Fitting a nanobody to the helices of an Hpt domain

A helical surface that mixes leucines and valines with charged side chains poses a double problem: a binder must cover the nonpolar patches without stranding the charges beside them. Here that surface belongs to an Hpt domain-containing protein from Tepidicaulis. All structures and outcomes below are computed, so they predict binding and do not measure it.

Target: MSEDNADEILARAHAAVAALKEGYRAQLVQDIETLRACLHALEGEQTDAEAPLQELFVTSHNVKGQAGTFGYDLITSISELLCEFLRAKPALSDDVVLIVRAHVDALSLLVDHDVEGNGGELGTEVVEKLKRLQEAA

Starting nanobody: EVQLVESGGGLVQAGGSLRLSCAASGSISNIFFTGWYRQAPGKQRVVVASISPSGNTLYSNSVKGRFTISRDNAKNTVYLQMNSLKPEDTAVYYCWLLTLNFKSYWGQGTQVTVSS

Here is the predicted structure of the unmutated complex.
Amino acid sequence: MSEDNADEILARAHAAVAALKEGYRAQLVQDIETLRACLHALEGEQTDAEAPLQELFVTSHNVKGQAGTFGYDLITSISELLCEFLRAKPALSDDVVLIVRAHVDALSLLVDHDVEGNGGELGTEVVEKLKRLQEAA
Amino acid sequence: EVQLVESGGGLVQAGGSLRLSCAASGSISNIFFTGWYRQAPGKQRVVVASISPSGNTLYSNSVKGRFTISRDNAKNTVYLQMNSLKPEDTAVYYCWLLTLNFKSYWGQGTQVTVSS
Repeated sequence: MSEDNADEILARAHAAVAALKEGYRAQLVQDIETLRACLHALEGEQTDAEAPLQELFVTSHNVKGQAGTFGYDLITSISELLCEFLRAKPALSDDVVLIVRAHVDALSLLVDHDVEGNGGELGTEVVEKLKRLQEAA
Repeated sequence: EVQLVESGGGLVQAGGSLRLSCAASGSISNIFFTGWYRQAPGKQRVVVASISPSGNTLYSNSVKGRFTISRDNAKNTVYLQMNSLKPEDTAVYYCWLLTLNFKSYWGQGTQVTVSS
């Protein structure tokens, strides 16, 4: 196989990976919109909080499972914090709504800025604040 | 009970500079992130820049290298220095603030118009 053929195959592989990452970014934006919609449902008067809490859990679990593959390590960490909080199936309260809002708003900010990797010092700052919020509950 | 007031907008020629200010009042001891969004006519409001309490900054790719966000904690004011302005920077610029309990507040907006 000539070097020109190998370079061409590698270039096609890189383009395919880039296309997959762009598709995932669109999915990540959709997942954050789903989290926002669920948060809005929790903040309103509700007769059934089970459905939005379950969808928050499923959606955060999906983000946790997928985002790291595409280099979104900080988003993965925050989604894991939210997912683990919801795994305990907390009863709806003002504190639960506050905690959910904090994680969803943090994720929204980071997705708005397209933050990849662990976010460095900013990422540490966000994760520490969210952990302290969960601990105070 | 946090109020945000923007100033510094206006009309400027391409290549020019503007400095936006946003003063926060009310229960402001609990600020987490603050920053700027902008909304062009007929478009969604999009993030421009954000700054953390420790001074860590984020910029959208479209403004990186041209805009600088800063804050003055003593004055409870955030600034956006906008250099090398382009017509595509024309928008209403909104100050935005996220508190430590993760509640968002928005200013009224200030118009920035960049002519060719």

Residues are numbered sequentially along each chain, without antibody conventions. Changes are always in the binder, and each variant is built from and compared with the incumbent, the best design so far.

We begin with Ser50→Val + Phe102→Leu. Ser50, in CDR2, hydrogen-bonds to target His113, while Phe102, in CDR3, lies against target Ala102, Ala106 and Leu130. The pair is predicted to destabilize the complex. The variant cannot be placed reliably, and either the missing hydroxyl or the missing ring could be responsible.

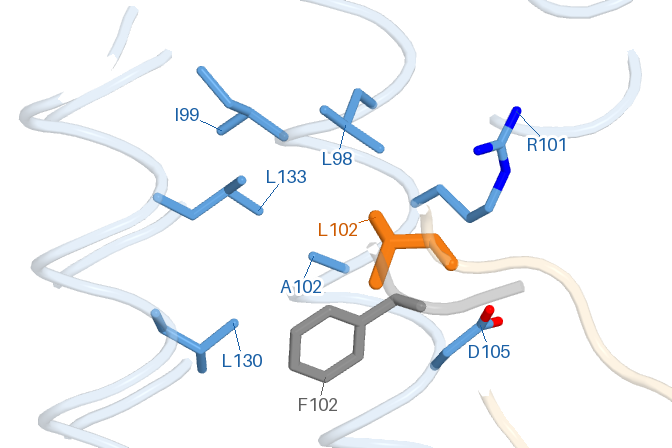
Phe102→Leu overlaid on the incumbent's pose near target Ala102, Leu130 and Leu133, with the old side chain gray, the new one orange and target residues blue. Dashes in these pictures mark polar contacts in a single prediction; the text follows the consensus of the predictions, so the two can differ.

Ser50→Phe alters only the partner of target His113. It is predicted to be deleterious. No dependable pose emerges, but a bulky ring that cannot replace serine's hydrogen bond plausibly fits poorly here.

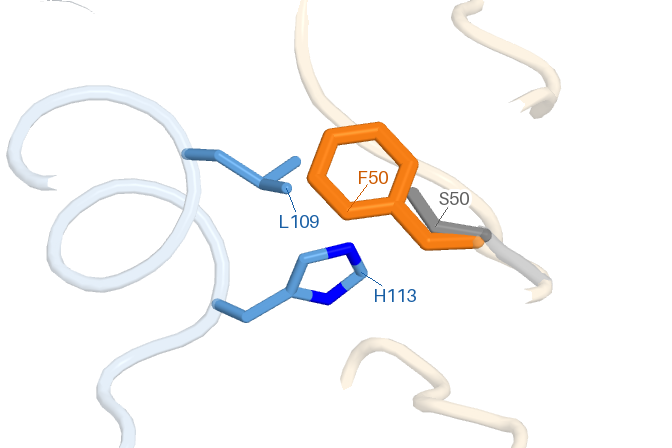
Ser50→Phe overlaid on the incumbent's pose, with target Leu109 and His113.

Phe32→Leu + Phe33→Tyr moves to CDR1, where Phe32 meets target Val126 and Lys129, and Phe33 covers target Leu109, Leu122 and Val126. The combination is predicted to be harmful. Its geometry is uncertain; leucine may cover too little, or tyrosine may push a hydroxyl into a nonpolar patch.

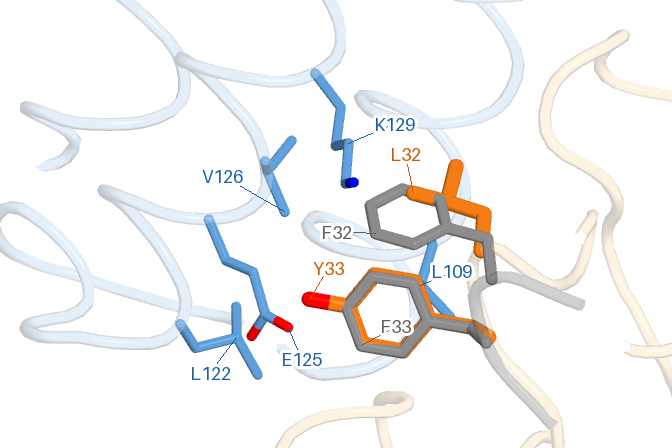
Phe32→Leu + Phe33→Tyr overlaid on the incumbent's pose, with target Leu109, Leu122, Val126 and Lys129.

Ser50→Lys + Leu98→Ser + Phe102→Gly replaces the partner of target His113, a leucine that grazes target Asp105, and the CDR3 ring. Together they are predicted to destabilize the complex. With no trustworthy pose we cannot divide the blame, though glycine offers no side chain to cover the nonpolar surface.

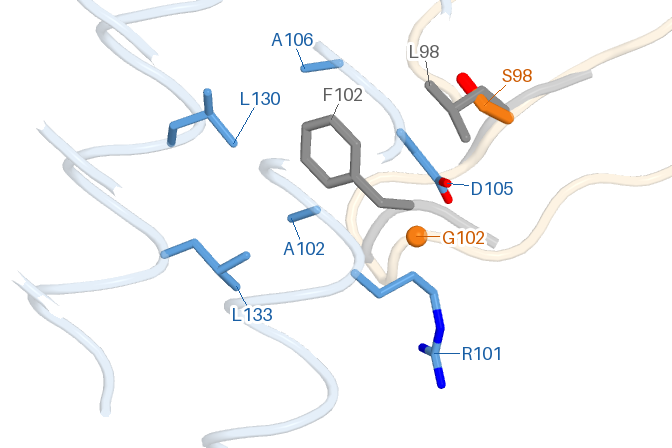
Leu98→Ser and Phe102→Gly overlaid on the incumbent's pose, with target Ala102, Asp105, Ala106 and Leu130.

Ser52→Thr + Ser54→Glu alters CDR2 serines that both hydrogen-bond to target Glu125. This variant is predicted to be beneficial and becomes the incumbent. Thr52 keeps its hydrogen bond, Glu54 forms a salt bridge with target Lys129, and Phe102 gains contact with target Arg101. The bridge may outweigh Glu54's unfavorable closeness to Glu125, although threonine could also contribute.

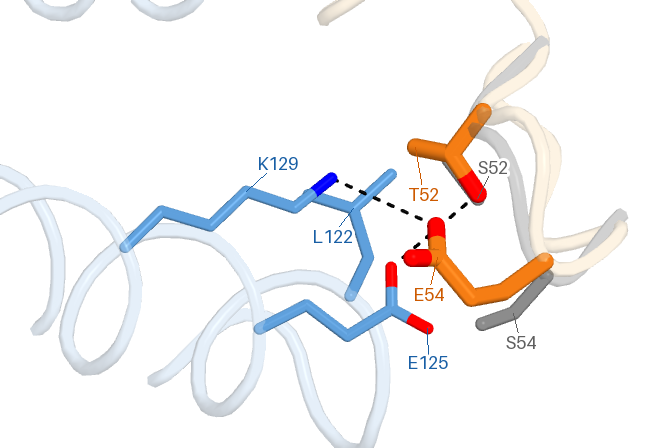
Ser52→Thr + Ser54→Glu, with target Leu122, Glu125 and Lys129.

In Pro53→Ser + Leu58→Ile, the proline only brushes target Lys129, and the leucine rests against target His113, Val115 and Leu122. The pair is predicted to stabilize the complex greatly, and both changes carry forward. Ser53 hydrogen-bonds to target Glu125 and Lys129, while Ile58 keeps leucine's partners. The new polar contacts are an attractive explanation, but a better fit by isoleucine cannot be excluded.

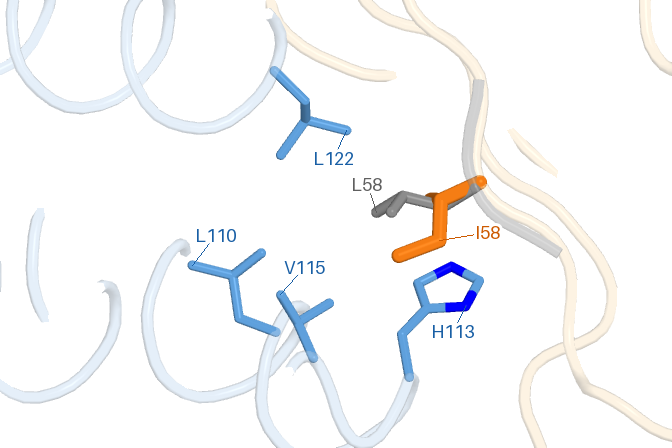
Leu58→Ile, with target His113, Val115 and Leu122.

Ile58→Asn + Phe102→Tyr affects that same isoleucine and the ring now touching target Ala102, Leu130 and Leu133. The result is predicted to be strongly deleterious. The pose is unresolved, but both changes bring polar groups to largely nonpolar surroundings, where shedding water is probably costly.

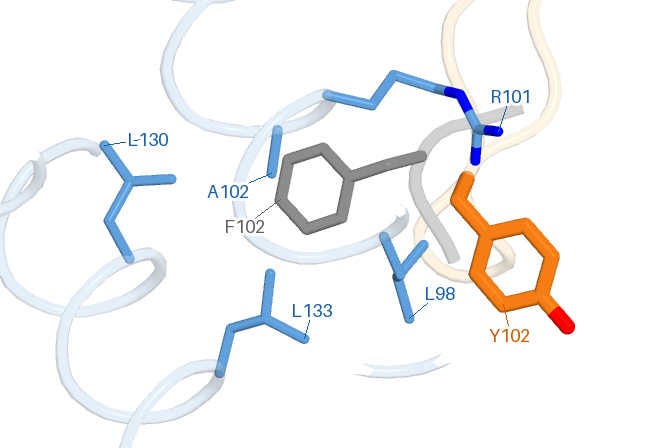
Phe102→Tyr overlaid on the incumbent's pose, with target Ala102, Leu130 and Leu133.

Phe32→Gln + Glu54→Ser replaces the ring against target Val126 and Lys129, and a glutamate whose backbone now hydrogen-bonds to target Glu125. This is predicted to be very harmful. Gln32 hydrogen-bonds to Lys129 but leaves Val126, and binder Leu100 loses its contact with Lys129. Ser54 keeps the backbone bond and adds its hydroxyl. New hydrogen bonds apparently fail to repay the lost packing, though neither change is tested alone.

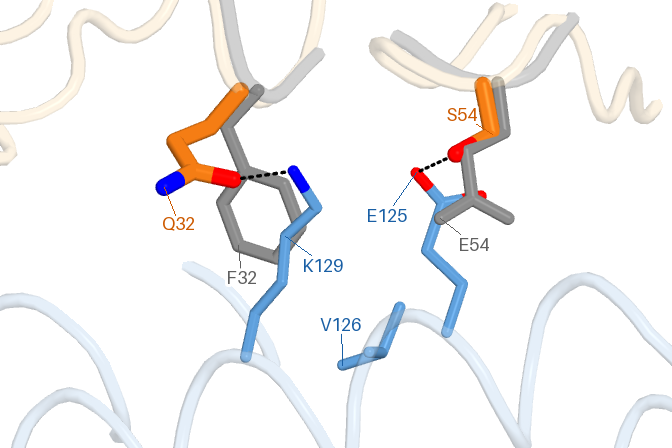
Phe32→Gln + Glu54→Ser, with target Glu125, Val126 and Lys129.

Ser50→Asp puts a carboxylate where the hydroxyl meets target His113. It is predicted to destabilize the complex severely. No reliable structure shows why. Aspartate can pair with histidine in principle, but here the cost of partly burying a charge may dominate.

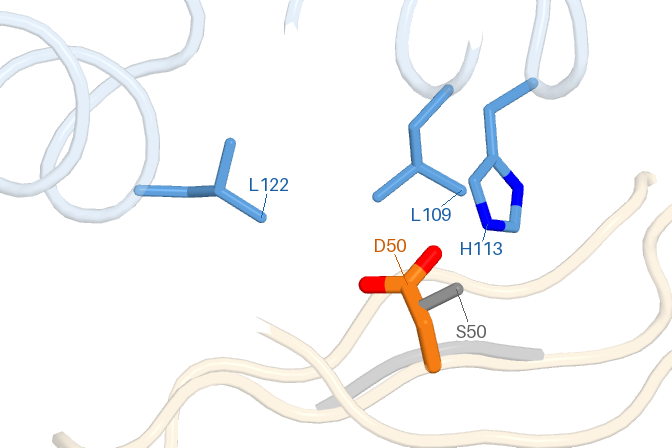
Ser50→Asp overlaid on the incumbent's pose, with target Leu109, His113 and Leu122.

Ser50→Tyr + Thr57→Tyr enlarges both the His113 partner and a threonine that skims target Leu122. The variant is predicted to be highly deleterious. Its placement is uncertain and Tyr57 may share the blame, but every replacement tried at position 50 is larger than serine, suggesting a tight space suited to a small hydroxyl.

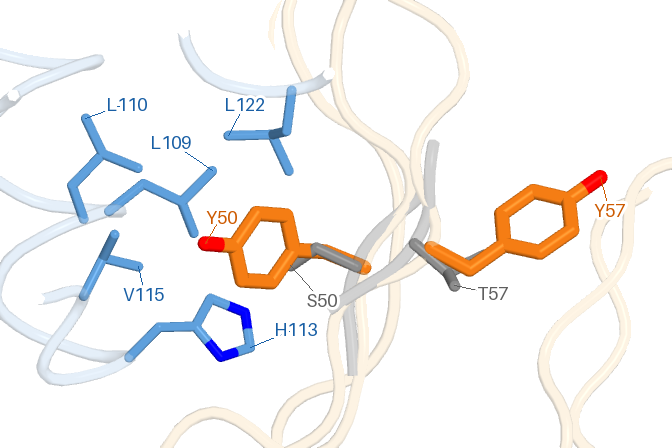
Ser50→Tyr + Thr57→Tyr overlaid on the incumbent's pose, with target Leu109, His113, Val115 and Leu122.

Leu98→Lys concerns the CDR3 leucine at the edge of target Asp105. It is predicted to be helpful, giving a new incumbent. Lys98 lies along Asp105 and forms a salt bridge with it, although binder Leu100 slips away from target Lys129. Since this change stands alone, charge pairing is a likely explanation: leucine had little to offer a carboxylate.

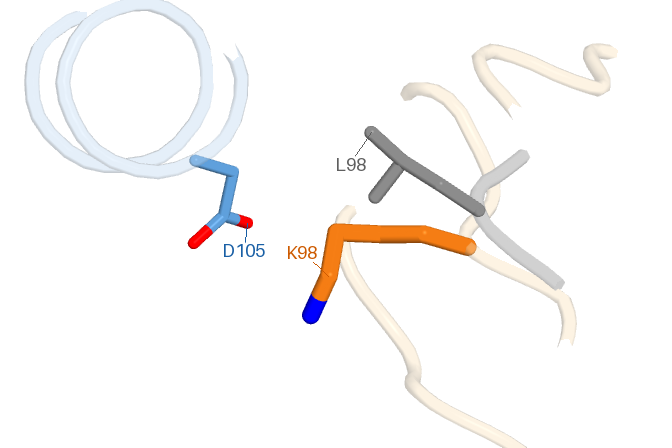
Leu98→Lys, with target Asp105.

Lys103→Asn changes a CDR3 residue with no persistent target contact. It is predicted to be neutral, and the incumbent stays. Asparagine finds no partner either, which probably explains the indifference, even though neighboring Phe102 loses touch with target Leu133.

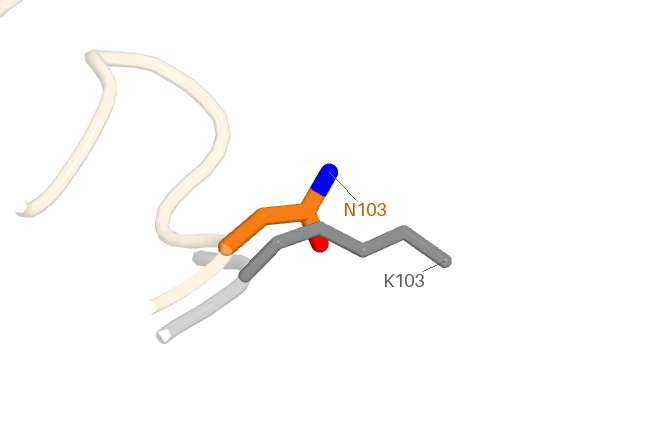
Lys103→Asn, with no target residue near enough to be drawn.

Ile58→Asp tests the side chain against target His113, Val115 and Leu122 by itself. The change is predicted to be very harmful. No credible pose results, but, as with the asparagine variant, the outcome suggests that this patch needs hydrocarbon cover.

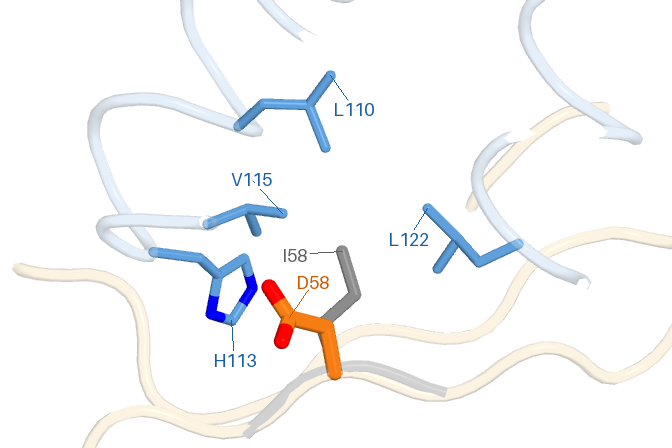
Ile58→Asp overlaid on the incumbent's pose, with target His113, Val115 and Leu122.

Trp96→Gln replaces the CDR3 indole that rests on target Leu109. It is predicted to destabilize the complex. Glutamine makes no lasting contact, framework Tyr37 loses its hydrogen bond to target Asp112, and Ser50 no longer nestles against target His113. The indole thus seems both to cover Leu109 and to support nearby contacts.

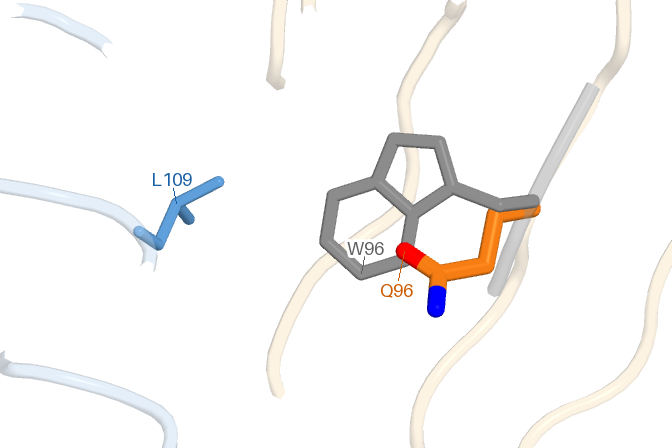
Trp96→Gln, with target Leu109.

In Thr34→Met + Thr57→Ala + Leu100→Ser, Thr34 has no stable target partner, Thr57 skims target Leu122, and Leu100 just reaches the target's Leu98. The set is predicted to be beneficial and is kept. Met34 and Ala57 add no contacts, but Ser100 makes a backbone hydrogen bond to target Lys129. Phe32 gains target Glu125 and Phe102 gains Lys129, while Ser53 loses its bond to Lys129 and Phe102 leaves target Leu98. A resettling around Lys129 may explain the gain, which cannot be assigned to any single change.

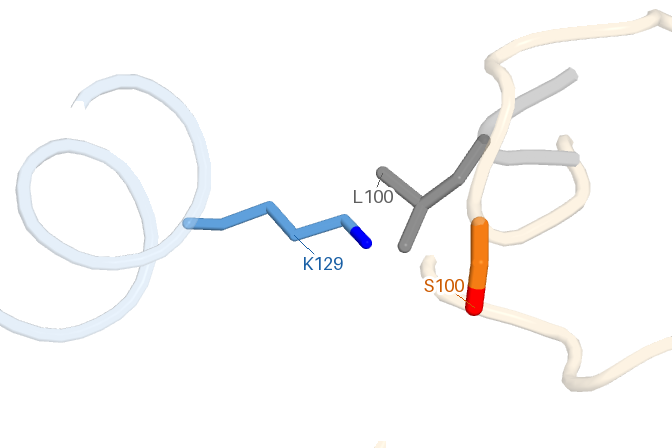
Leu100→Ser, with target Lys129.

This last variant is the best overall and is predicted to form a much more stable complex than the starting design. It carries Thr34→Met + Ser52→Thr + Pro53→Ser + Ser54→Glu + Thr57→Ala + Leu58→Ile + Leu98→Lys + Leu100→Ser.

Final nanobody: EVQLVESGGGLVQAGGSLRLSCAASGSISNIFFMGWYRQAPGKQRVVVASITSEGNAIYSNSVKGRFTISRDNAKNTVYLQMNSLKPEDTAVYYCWLKTSNFKSYWGQGTQVTVSS

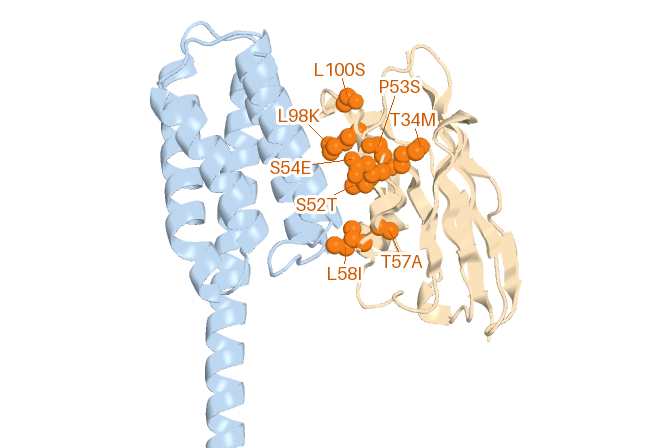
The final complex, with the target pale blue, the binder pale orange and side chains that differ from the start as orange spheres.

For this target, the predictions favor nonpolar cover bordered by matched polar groups. Binder Trp96 and Phe33 cover target Leu109, Phe32 and Phe33 cover target Val126, Ile58 meets target Val115 and Leu122, and Phe102 reaches target Ala102 and Leu133. The evidence is most direct for a large ring at position 96 and an aliphatic side chain at 58, since the phenylalanines were changed only in combinations.

Among polar contacts, the predictions favor a small hydroxyl at binder position 50 for target His113 and a positive charge at 98 for target Asp105. Binder Thr52, Ser53, Asn56 and the backbone of Glu54 hydrogen-bond to target Glu125, while Tyr37 engages target Asp112 and the Ser100 backbone engages target Lys129. Glu54's salt bridge does not persist in the final model, so it should not be treated as a requirement. Position 103 appears tolerant. The changes to avoid are bulk or charge at position 50 and polar replacements for the side chains that cover the target's nonpolar patches.